Designing a nanobody against a phosphate-binding protein

A phenylalanine on one of the target's helices was the landmark of this site, with the starting nanobody's first two binding loops gathered around it. The target was the substrate-binding protein of a phosphate ABC transporter from Holophagaceae. All structures and outcomes here were computed by a predictive model, and none was confirmed by experiment.

Target sequence: MTPRSLAAMAASLLIGIMNAHAQMVVIVSAKNPISKLAPDQITPIFLGQSLTFYHGGKAEPLDLAEGSPLRDEFYRQVAGKNAAQLKAHWARQTFSGKGQPPKALSSSEEVVKTVAENPKYIGYVNKAAVNATVKVVFGP

Starting nanobody: QLQLVESGGGLVQAGGSMRLSCAASRNIADFIGGWHRQAPGKQRELVAKILLDLTAYADSVKGRFTISRDNTKNTVYLQMNSLKVEDTAVYYCAAFDVSRRERYWGQGTQVTVSS

Here is the predicted structure of the unmutated complex.
């Protein structure tokens, strides 16, 4: 194999892996009237800066655990924060009494199930976990 | 699992100084470290807390007490100067894991300030 053939094969594998993992989408309940959200409407909810969606309804964000690649991708793409910046954000907010991080769930499947229960919930998942009980408001 | 062990308490005359230490069984550099105290018949109250270079103090101890930490020793300190009889209490070390929303307590160390 030539060096160029190895690089091309590695690049193809990375693109395939990224497509399987990088298809992060933000979801709400299928019953939520919102159909689309921009990053500047999602970020305040997940950083504890807003307690409501734009239409005024209560918004309750759901996280995945620290170390989850999907969590890191969500915060990088939507809020422009890496894991260390996010940890520092919540440490400062908690220190000053201004809030606590969102509840962490164990999987995309658990997030889908929880989001489907109530229009107040907003979460991020692998697109592959999406079903008819929820709808995608951000992402491919 | 995290263990916190306080030391340095005891008897001191009013106007004196004392330094409390809290040794953690593992790294707590990214926890909110703190000292609380409980006088007889009173509720436990926050005395001081620290996170990185941020500190906060109860009004009753500002200017007299200083919280600090040494992350290489996994230890949080409380330097208590200009002690008053009303500072008499059991002092408890605390550490709060923000990410897990978990608070840990030490067993307490008695500080008695005599007039």
């Amino acid at each position: 194999m030539t060096p160029r053939s190895l690089a091309a094969m590695a690049a193809s594998l990375l693109i395939g892996i990224m497509n399987a993992h990088a298809q992060m989408v933000v979801i709400v309940s299928a019953k939520n009237p919102i159909s689309k959200l921009a990053p500047d409407q999602i970020t305040p909810i997940f950083l504890g800066q807003s307690l409501t969606f734009y239409h005024g309804g209560k918004a309750e964000p759901l996280d995945l655990a620290e170390g989850s690649p999907l969590r890191d991708e969500f915060y990088r793409q939507v809020a422009g924060k890496n894991a260390a910046q996010l940890k520092a954000h919540w440490a400062r907010q908690t220190f000053s009494g201004k809030g606590q991080p969102p509840k962490a769930l164990s999987s995309s499947e658990e997030v889908v199930k929880t989001v489907a229960e109530n229009p107040k919930y907003i979460g991020y998942v692998n697109k592959a976990a999406v079903n008819a009980t929820v709808k995608v408001v951000f992402g491919p | 699992q995290l263990q916190l062990v306080e030391s340095g308490g005891g008897l001191v005359q009013a106007g004196g100084s004392m330094r409390l230490s809290c040794a953690a069984s593992r790294n707590i550099a990214d926890f909110i470290g703190g000292w609380h105290r409980q006088a007889p018949g009173k509720q436990r109250e926050l005395v001081a807390k620290i996170l990185l270079d941020l500190t906060a103090y109860a009004d009753s101890v500002k200017g007299r007490f200083t919280i600090s930490r040494d992350n290489t020793k996994n230890t949080v300190y409380l330097q208590m100067n200009s002690l008053k009889v009303e500072d008499t209490a059991v002092y408890y070390c605390a550490a709060f894991d923000v990410s897990r929303r978990e608070r840990y307590w030490g067993q307490g160390t008695q500080v008695t300030v005599s007039s």

Numbering runs sequentially along each chain and follows no antibody scheme. At the outset, the binder's Ile32 in CDR1 and Lys49, Leu51, Leu54 and Ala56 in CDR2 surrounded the target's Phe95. In CDR3, Val98 rested against the target's Trp90, Ala91, Thr94 and Pro101. Each round mutated the parent, meaning the best design so far.

1. The mutation under evaluation was isoleucine in place of Leu54, and the result was predicted to bind about as tightly as the parent. Both side chains lay against the target's Phe95, suggesting that this CDR2 position could present either branched hydrocarbon to the ring. Leu54 was kept.

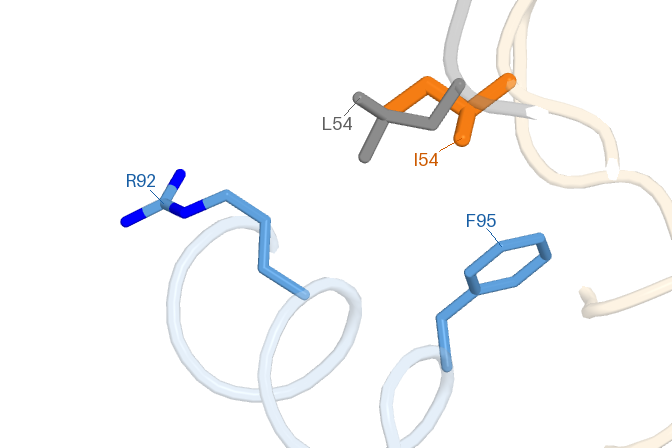
Isoleucine in place of Leu54, with the old side chain in gray, the new one in orange and the target's Arg92 and Phe95 in blue. Here and below, any dashes link polar atoms that lie close in one sampled model; the text follows the consensus of the predictions, so the two can differ.

2. With leucine in place of Phe96, the binder was expected to bind more tightly. The phenylalanine in CDR3 had pressed against the target's Thr94, whereas leucine only grazed it. Reduced contact does not explain a gain, though the smaller side chain may have let the loop settle more comfortably. This variant became the parent.

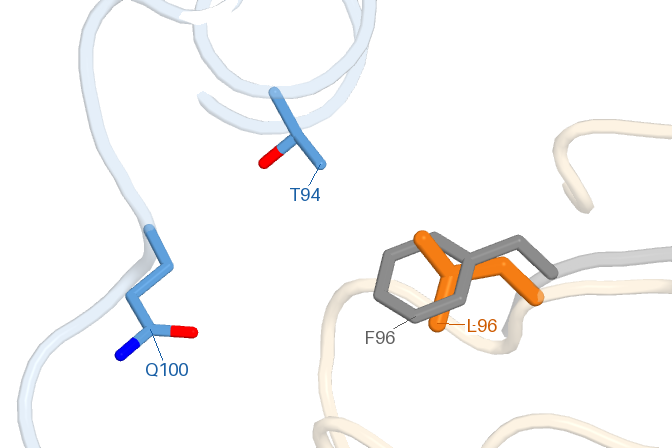
Leucine in place of Phe96, beside the target's Thr94 and Gln100.

3. Against the parent, serine in place of Ala56 bound about equally well in the prediction. Serine kept this CDR2 position in contact with the target's Phe95, so a small side chain apparently served with or without a hydroxyl. Ala56 stayed.

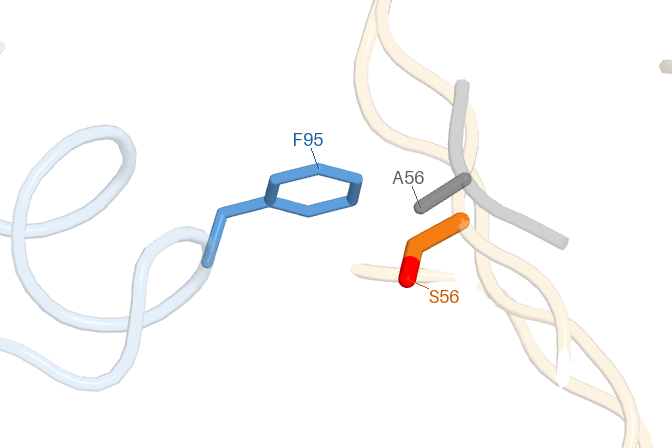
Serine in place of Ala56, next to the target's Phe95.

4. Modelled with the target, the variant with serine in place of Leu96 and histidine in place of Arg101 seemed a weaker binder. Serine gave up the light touch on the target's Thr94. Histidine, also in CDR3, preserved arginine's contact with the target's Gln100 and its hydrogen bond to the backbone of Pro101, and also leaned on that proline. These small differences did not reveal which mutation was costly, and neither was kept.

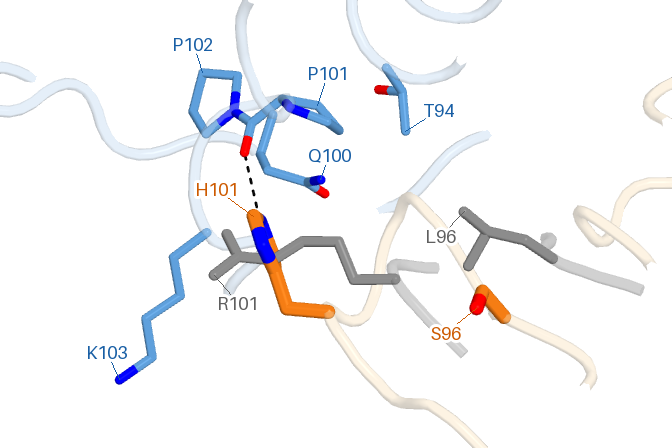
Serine in place of Leu96 and histidine in place of Arg101, with the target's Thr94 and Gln100 through Lys103.

5. This round tested proline in place of Ile50 with threonine in place of Leu96, and the product was predicted to be a far looser binder. In the parent, Ile50 only brushed the target's Phe95, as Leu96 did Thr94. The variant could not be placed reliably on the target. Proline restricts the backbone and lacks an amide hydrogen, so it may have distorted CDR2, but the threonine could also have contributed. The parent stood.

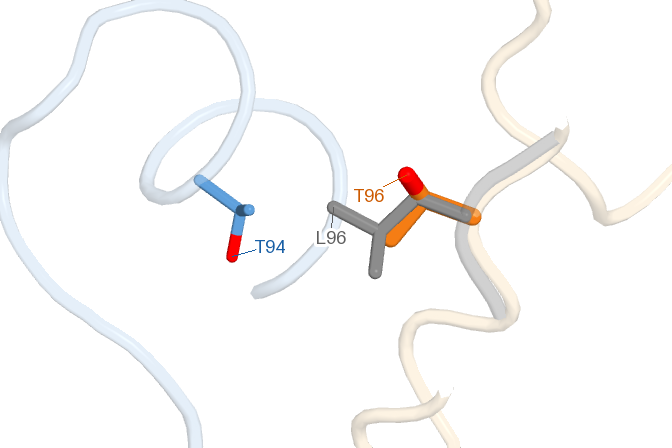
Threonine in place of Leu96 near the target's Thr94, with the variant laid onto the earlier design's pose.

6. With valine in place of Ile32 and histidine in place of Arg101, the binder was expected to bind much less tightly. Ile32 had covered the target's Thr94 and Phe95, while Arg101 held the target's loop at Gln100 and Pro101. No trustworthy arrangement of the new complex emerged. The shorter valine may have left a gap against the helix, although its effect could not be separated from the histidine's. Both were dropped.

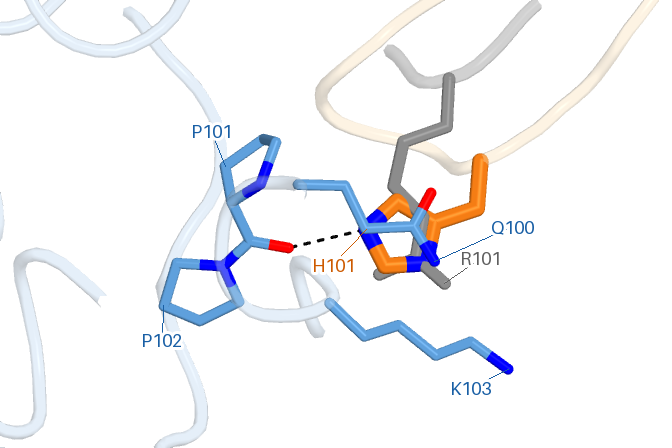
Histidine in place of Arg101, alongside the target's Gln100, Pro101, Pro102 and Lys103.

7. Compared with the parent, arginine in place of Val98 was predicted to bind far worse. Valine had fitted against the largely nonpolar patch formed by the target's Trp90, Ala91, Thr94 and Pro101. The variant's position on the target was too uncertain to read contacts from, but a long, charged side chain probably could not be accommodated there. Val98 remained.

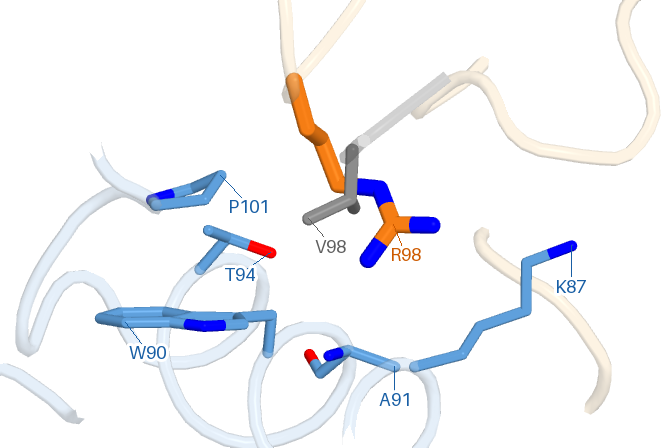
Arginine in place of Val98, among the target's Lys87, Trp90, Ala91, Thr94 and Pro101.

8. The variant with aspartate in place of Leu52 and histidine in place of Leu96 appeared, in the modelled complex, to be a stronger binder. Leu52 in CDR2 had lacked a steady partner, whereas aspartate formed a salt bridge with the target's Arg92. Histidine, like leucine, scarcely reached the target's Thr94. Elsewhere, the target's Lys87 traded its salt bridge with the binder's Asp30 for one with Asp97 and gained a hydrogen bond to the binder's Ser99. Asp97 also came near the like charge of the target's Glu66. Better charge pairing was a plausible cause, but neither mutation could be credited alone. Both passed into the new parent.

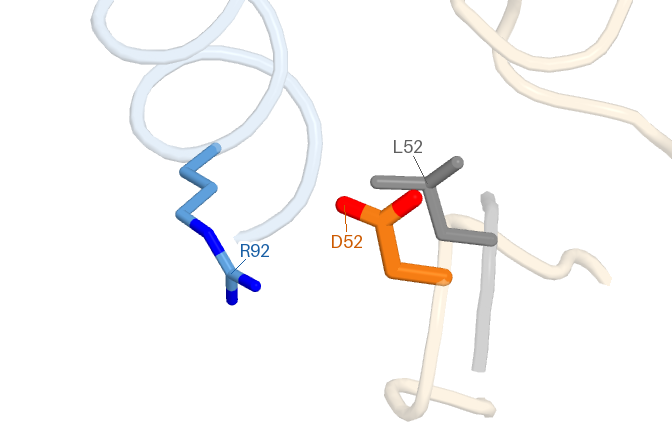
Aspartate in place of Leu52, with the target's Arg92.

9. Under examination next was isoleucine in place of Thr55, which gave a binder computed to be about as tight as the parent. Either side chain at this CDR2 position merely skimmed the target's Phe95, so the added hydrophobicity presumably had little to act on. Thr55 was retained.

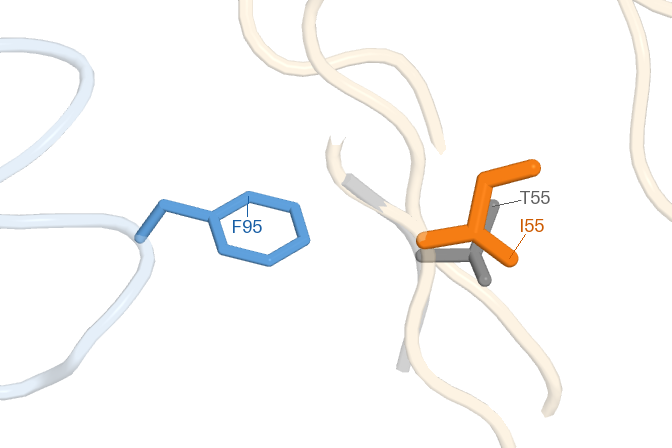
Isoleucine in place of Thr55, near the target's Phe95.

10. With phenylalanine in place of Ile32 and isoleucine in place of Arg101, much weaker binding was expected. The parent used these positions to cover the target's Thr94 and Phe95 and to hydrogen-bond to the backbone of its Pro101. The variant found no convincing placement. An aromatic ring may have crowded the helix, and isoleucine's side chain cannot donate a hydrogen bond, so either mutation could have mattered. Neither was carried forward.

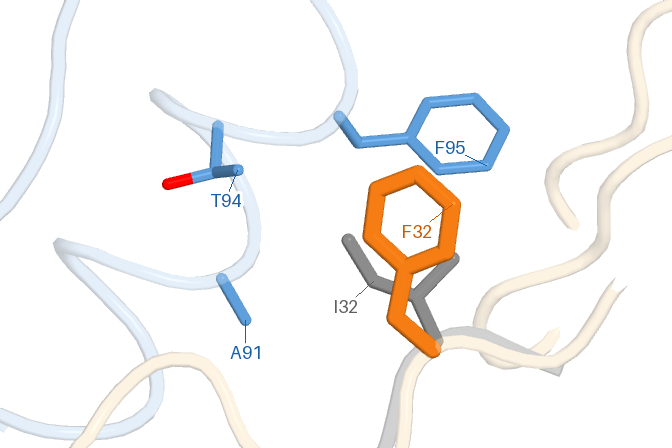
Phenylalanine in place of Ile32, by the target's Ala91, Thr94 and Phe95.

11. Relative to the parent, histidine in place of Ile32 bound far worse in the prediction. Histidine still met the target's Thr94 and Phe95, reached Ala91 as well, and made hydrogen bonds to Thr94 and the Ala91 backbone. The contacts alone therefore did not account for the loss. A polar group must shed water to enter an interface, and these new bonds may not have repaid that cost. Ile32 stayed.

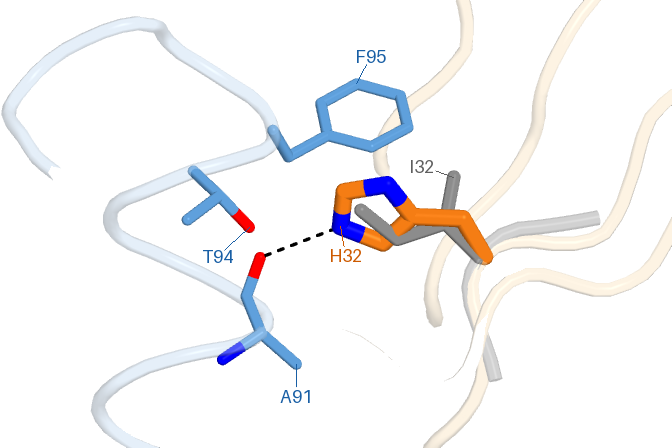
Histidine in place of Ile32, with the target's Ala91, Thr94 and Phe95.

12. When modelled with the target, the variant with tryptophan in place of both Lys49 and Arg101 seemed a far weaker binder. Lys49 had lain along the target's Phe95 and hydrogen-bonded to its backbone, while Arg101 bonded to the backbone of the target's Pro101. No dependable complex was obtained. Bulky rings may have been poor substitutes for these slender, flexible donors, though the share of each mutation was unknown. The parent was unchanged.

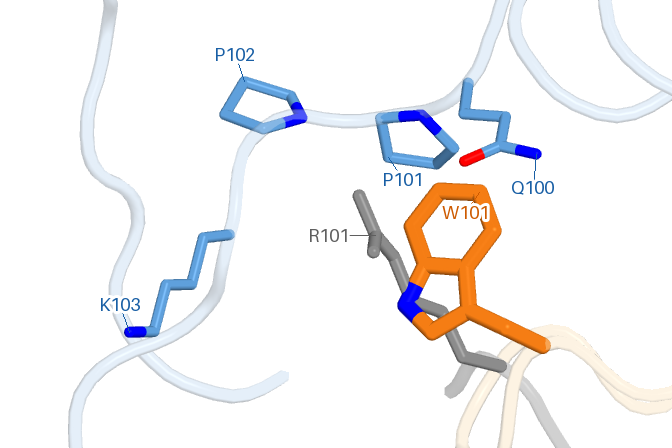
Tryptophan in place of Arg101, beside the target's Gln100 through Lys103.

13. It was glutamate in place of Arg100 that came next, and the result was a looser predicted binder. This CDR3 arginine had formed a salt bridge with the target's Glu66. Glutamate stayed against Glu66 and hydrogen-bonded to its backbone, but brought two negative charges together. The binder's Ser99 also lost its bond to the target's Lys87, while Arg101 gained contact with the target's Pro101. Turning attraction into repulsion was the likely cost, and the mutation was set aside.

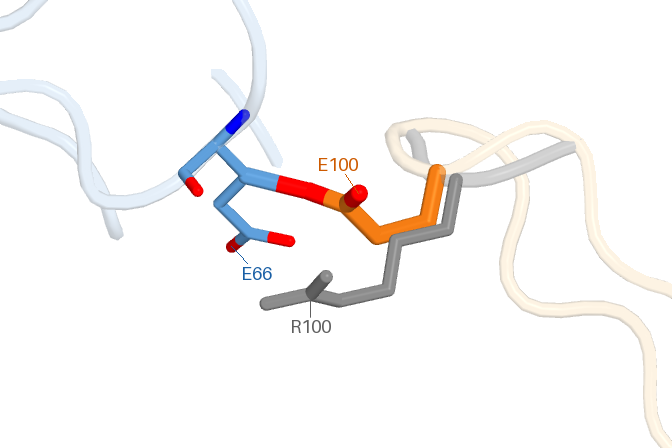
Glutamate in place of Arg100, next to the target's Glu66.

14. With threonine in place of Val98, the binder was expected to hold less tightly. Threonine resembles valine in shape but exchanges a methyl for a hydroxyl. It kept contact with the target's Ala91 and Thr94 and hydrogen-bonded to the Ala91 backbone, yet lost Trp90 and Pro101. The binder's Arg101 picked up contact with the target's Gln100. Together with round 7, this suggested that the patch preferred a compact, nonpolar side chain. Val98 was kept.

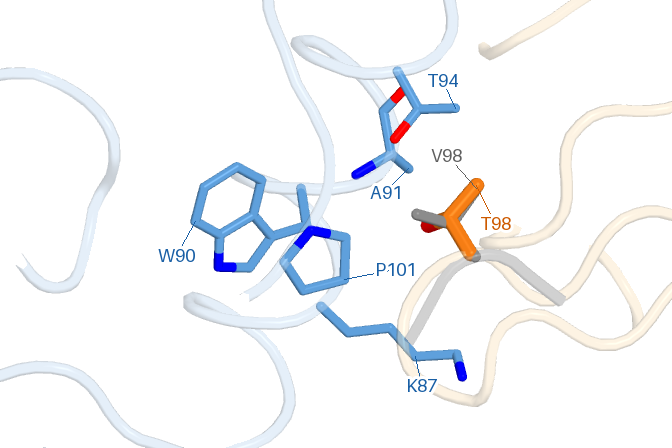
Threonine in place of Val98, among the target's Lys87, Trp90, Ala91, Thr94 and Pro101.

15. Versus the parent, aspartate in place of Ser99 with alanine in place of Arg100 was predicted to bind better. Serine had hydrogen-bonded to the target's Glu66 and Lys87. Aspartate instead formed a salt bridge with the target's Arg71 and rested against Lys87, despite lying near the negative Glu66. Alanine still touched Glu66 but gave up arginine's salt bridge. The new charge pair may have outweighed those costs, although neither mutation was tried alone. This variant became the parent.

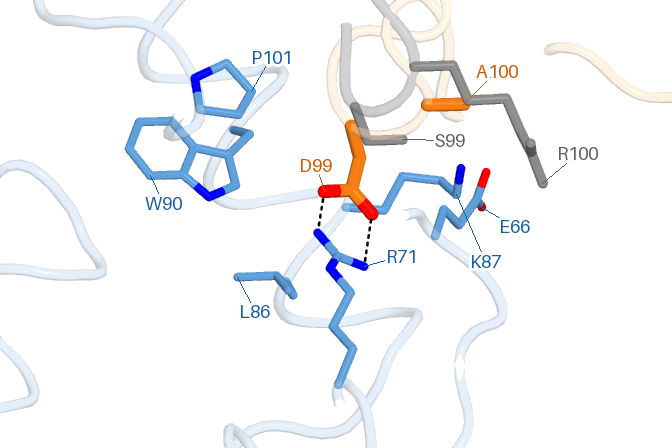
Aspartate in place of Ser99 and alanine in place of Arg100, with target residues including Glu66, Arg71 and Lys87.

16. The variant with histidine in place of Asp99, modelled on the target, appeared to be a far weaker binder. Histidine contacted the target's Glu66, Leu86 and Lys87, but offered Arg71 a hydrogen bond where there had been a salt bridge. Lys87 switched its own salt bridge from the binder's Asp97 back to Asp30, and the binder's Arg101 lost a hydrogen bond to the backbone of the target's Pro102. The negative charge at position 99 thus seemed to help seat CDR3. Asp99 remained.

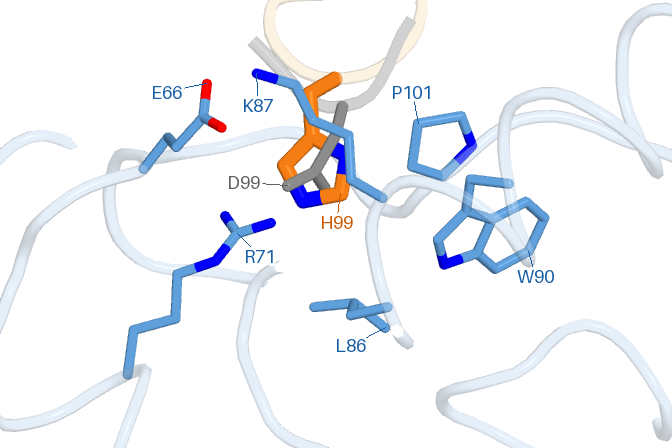
Histidine in place of Asp99, with target residues including Glu66, Arg71, Leu86 and Lys87.

The best design overall came from round 15. It carried aspartate in place of Leu52, histidine in place of Phe96, aspartate in place of Ser99 and alanine in place of Arg100. It was predicted to bind far better than the starting nanobody, and its interface was modelled with moderate confidence.

Final nanobody: QLQLVESGGGLVQAGGSMRLSCAASRNIADFIGGWHRQAPGKQRELVAKILDDLTAYADSVKGRFTISRDNTKNTVYLQMNSLKVEDTAVYYCAAHDVDARERYWGQGTQVTVSS

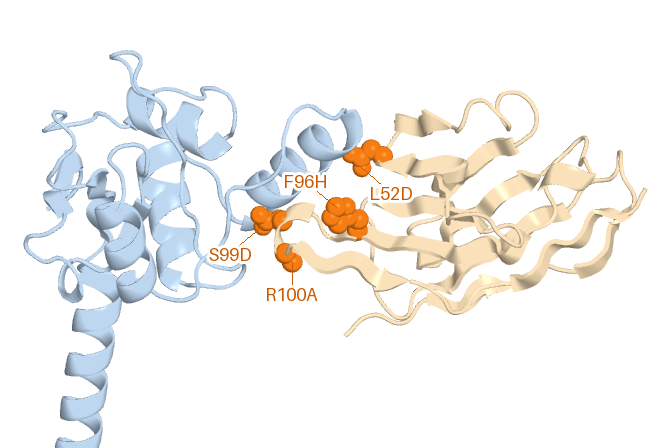
The whole final complex, with the target in pale blue, the binder in pale orange and the side chains that differ from the start as orange spheres.

The predictions favored a binder that met the target's helix with aliphatic side chains: Ile32 against Thr94 and Phe95, and Val98 against the patch around Trp90. The binder's Leu51 and Leu54 added cover over the target's Phe95, while its Lys49 and Arg101 supplied hydrogen bonds to the target's backbone. Those two donors were only replaced alongside other mutations, so their individual worth remained uncertain. Modest changes at binder positions 54 to 56 made little difference, and position 96 did not need its phenylalanine.

Around that core, the predictions favored acidic side chains facing the target's basic ones, chiefly the binder's Asp99 at Arg71, accompanied by Asp97 at Lys87. The case for the binder's Asp52 was less firm, since its bridge to the target's Arg92 was not among the final contacts. The choices to avoid were histidine at binder positions 32 or 99, a polar or long charged residue at 98, and glutamate at 100 beside the target's Glu66. At both 32 and 98, nonpolar fit was predicted to serve better than an added hydrogen bond.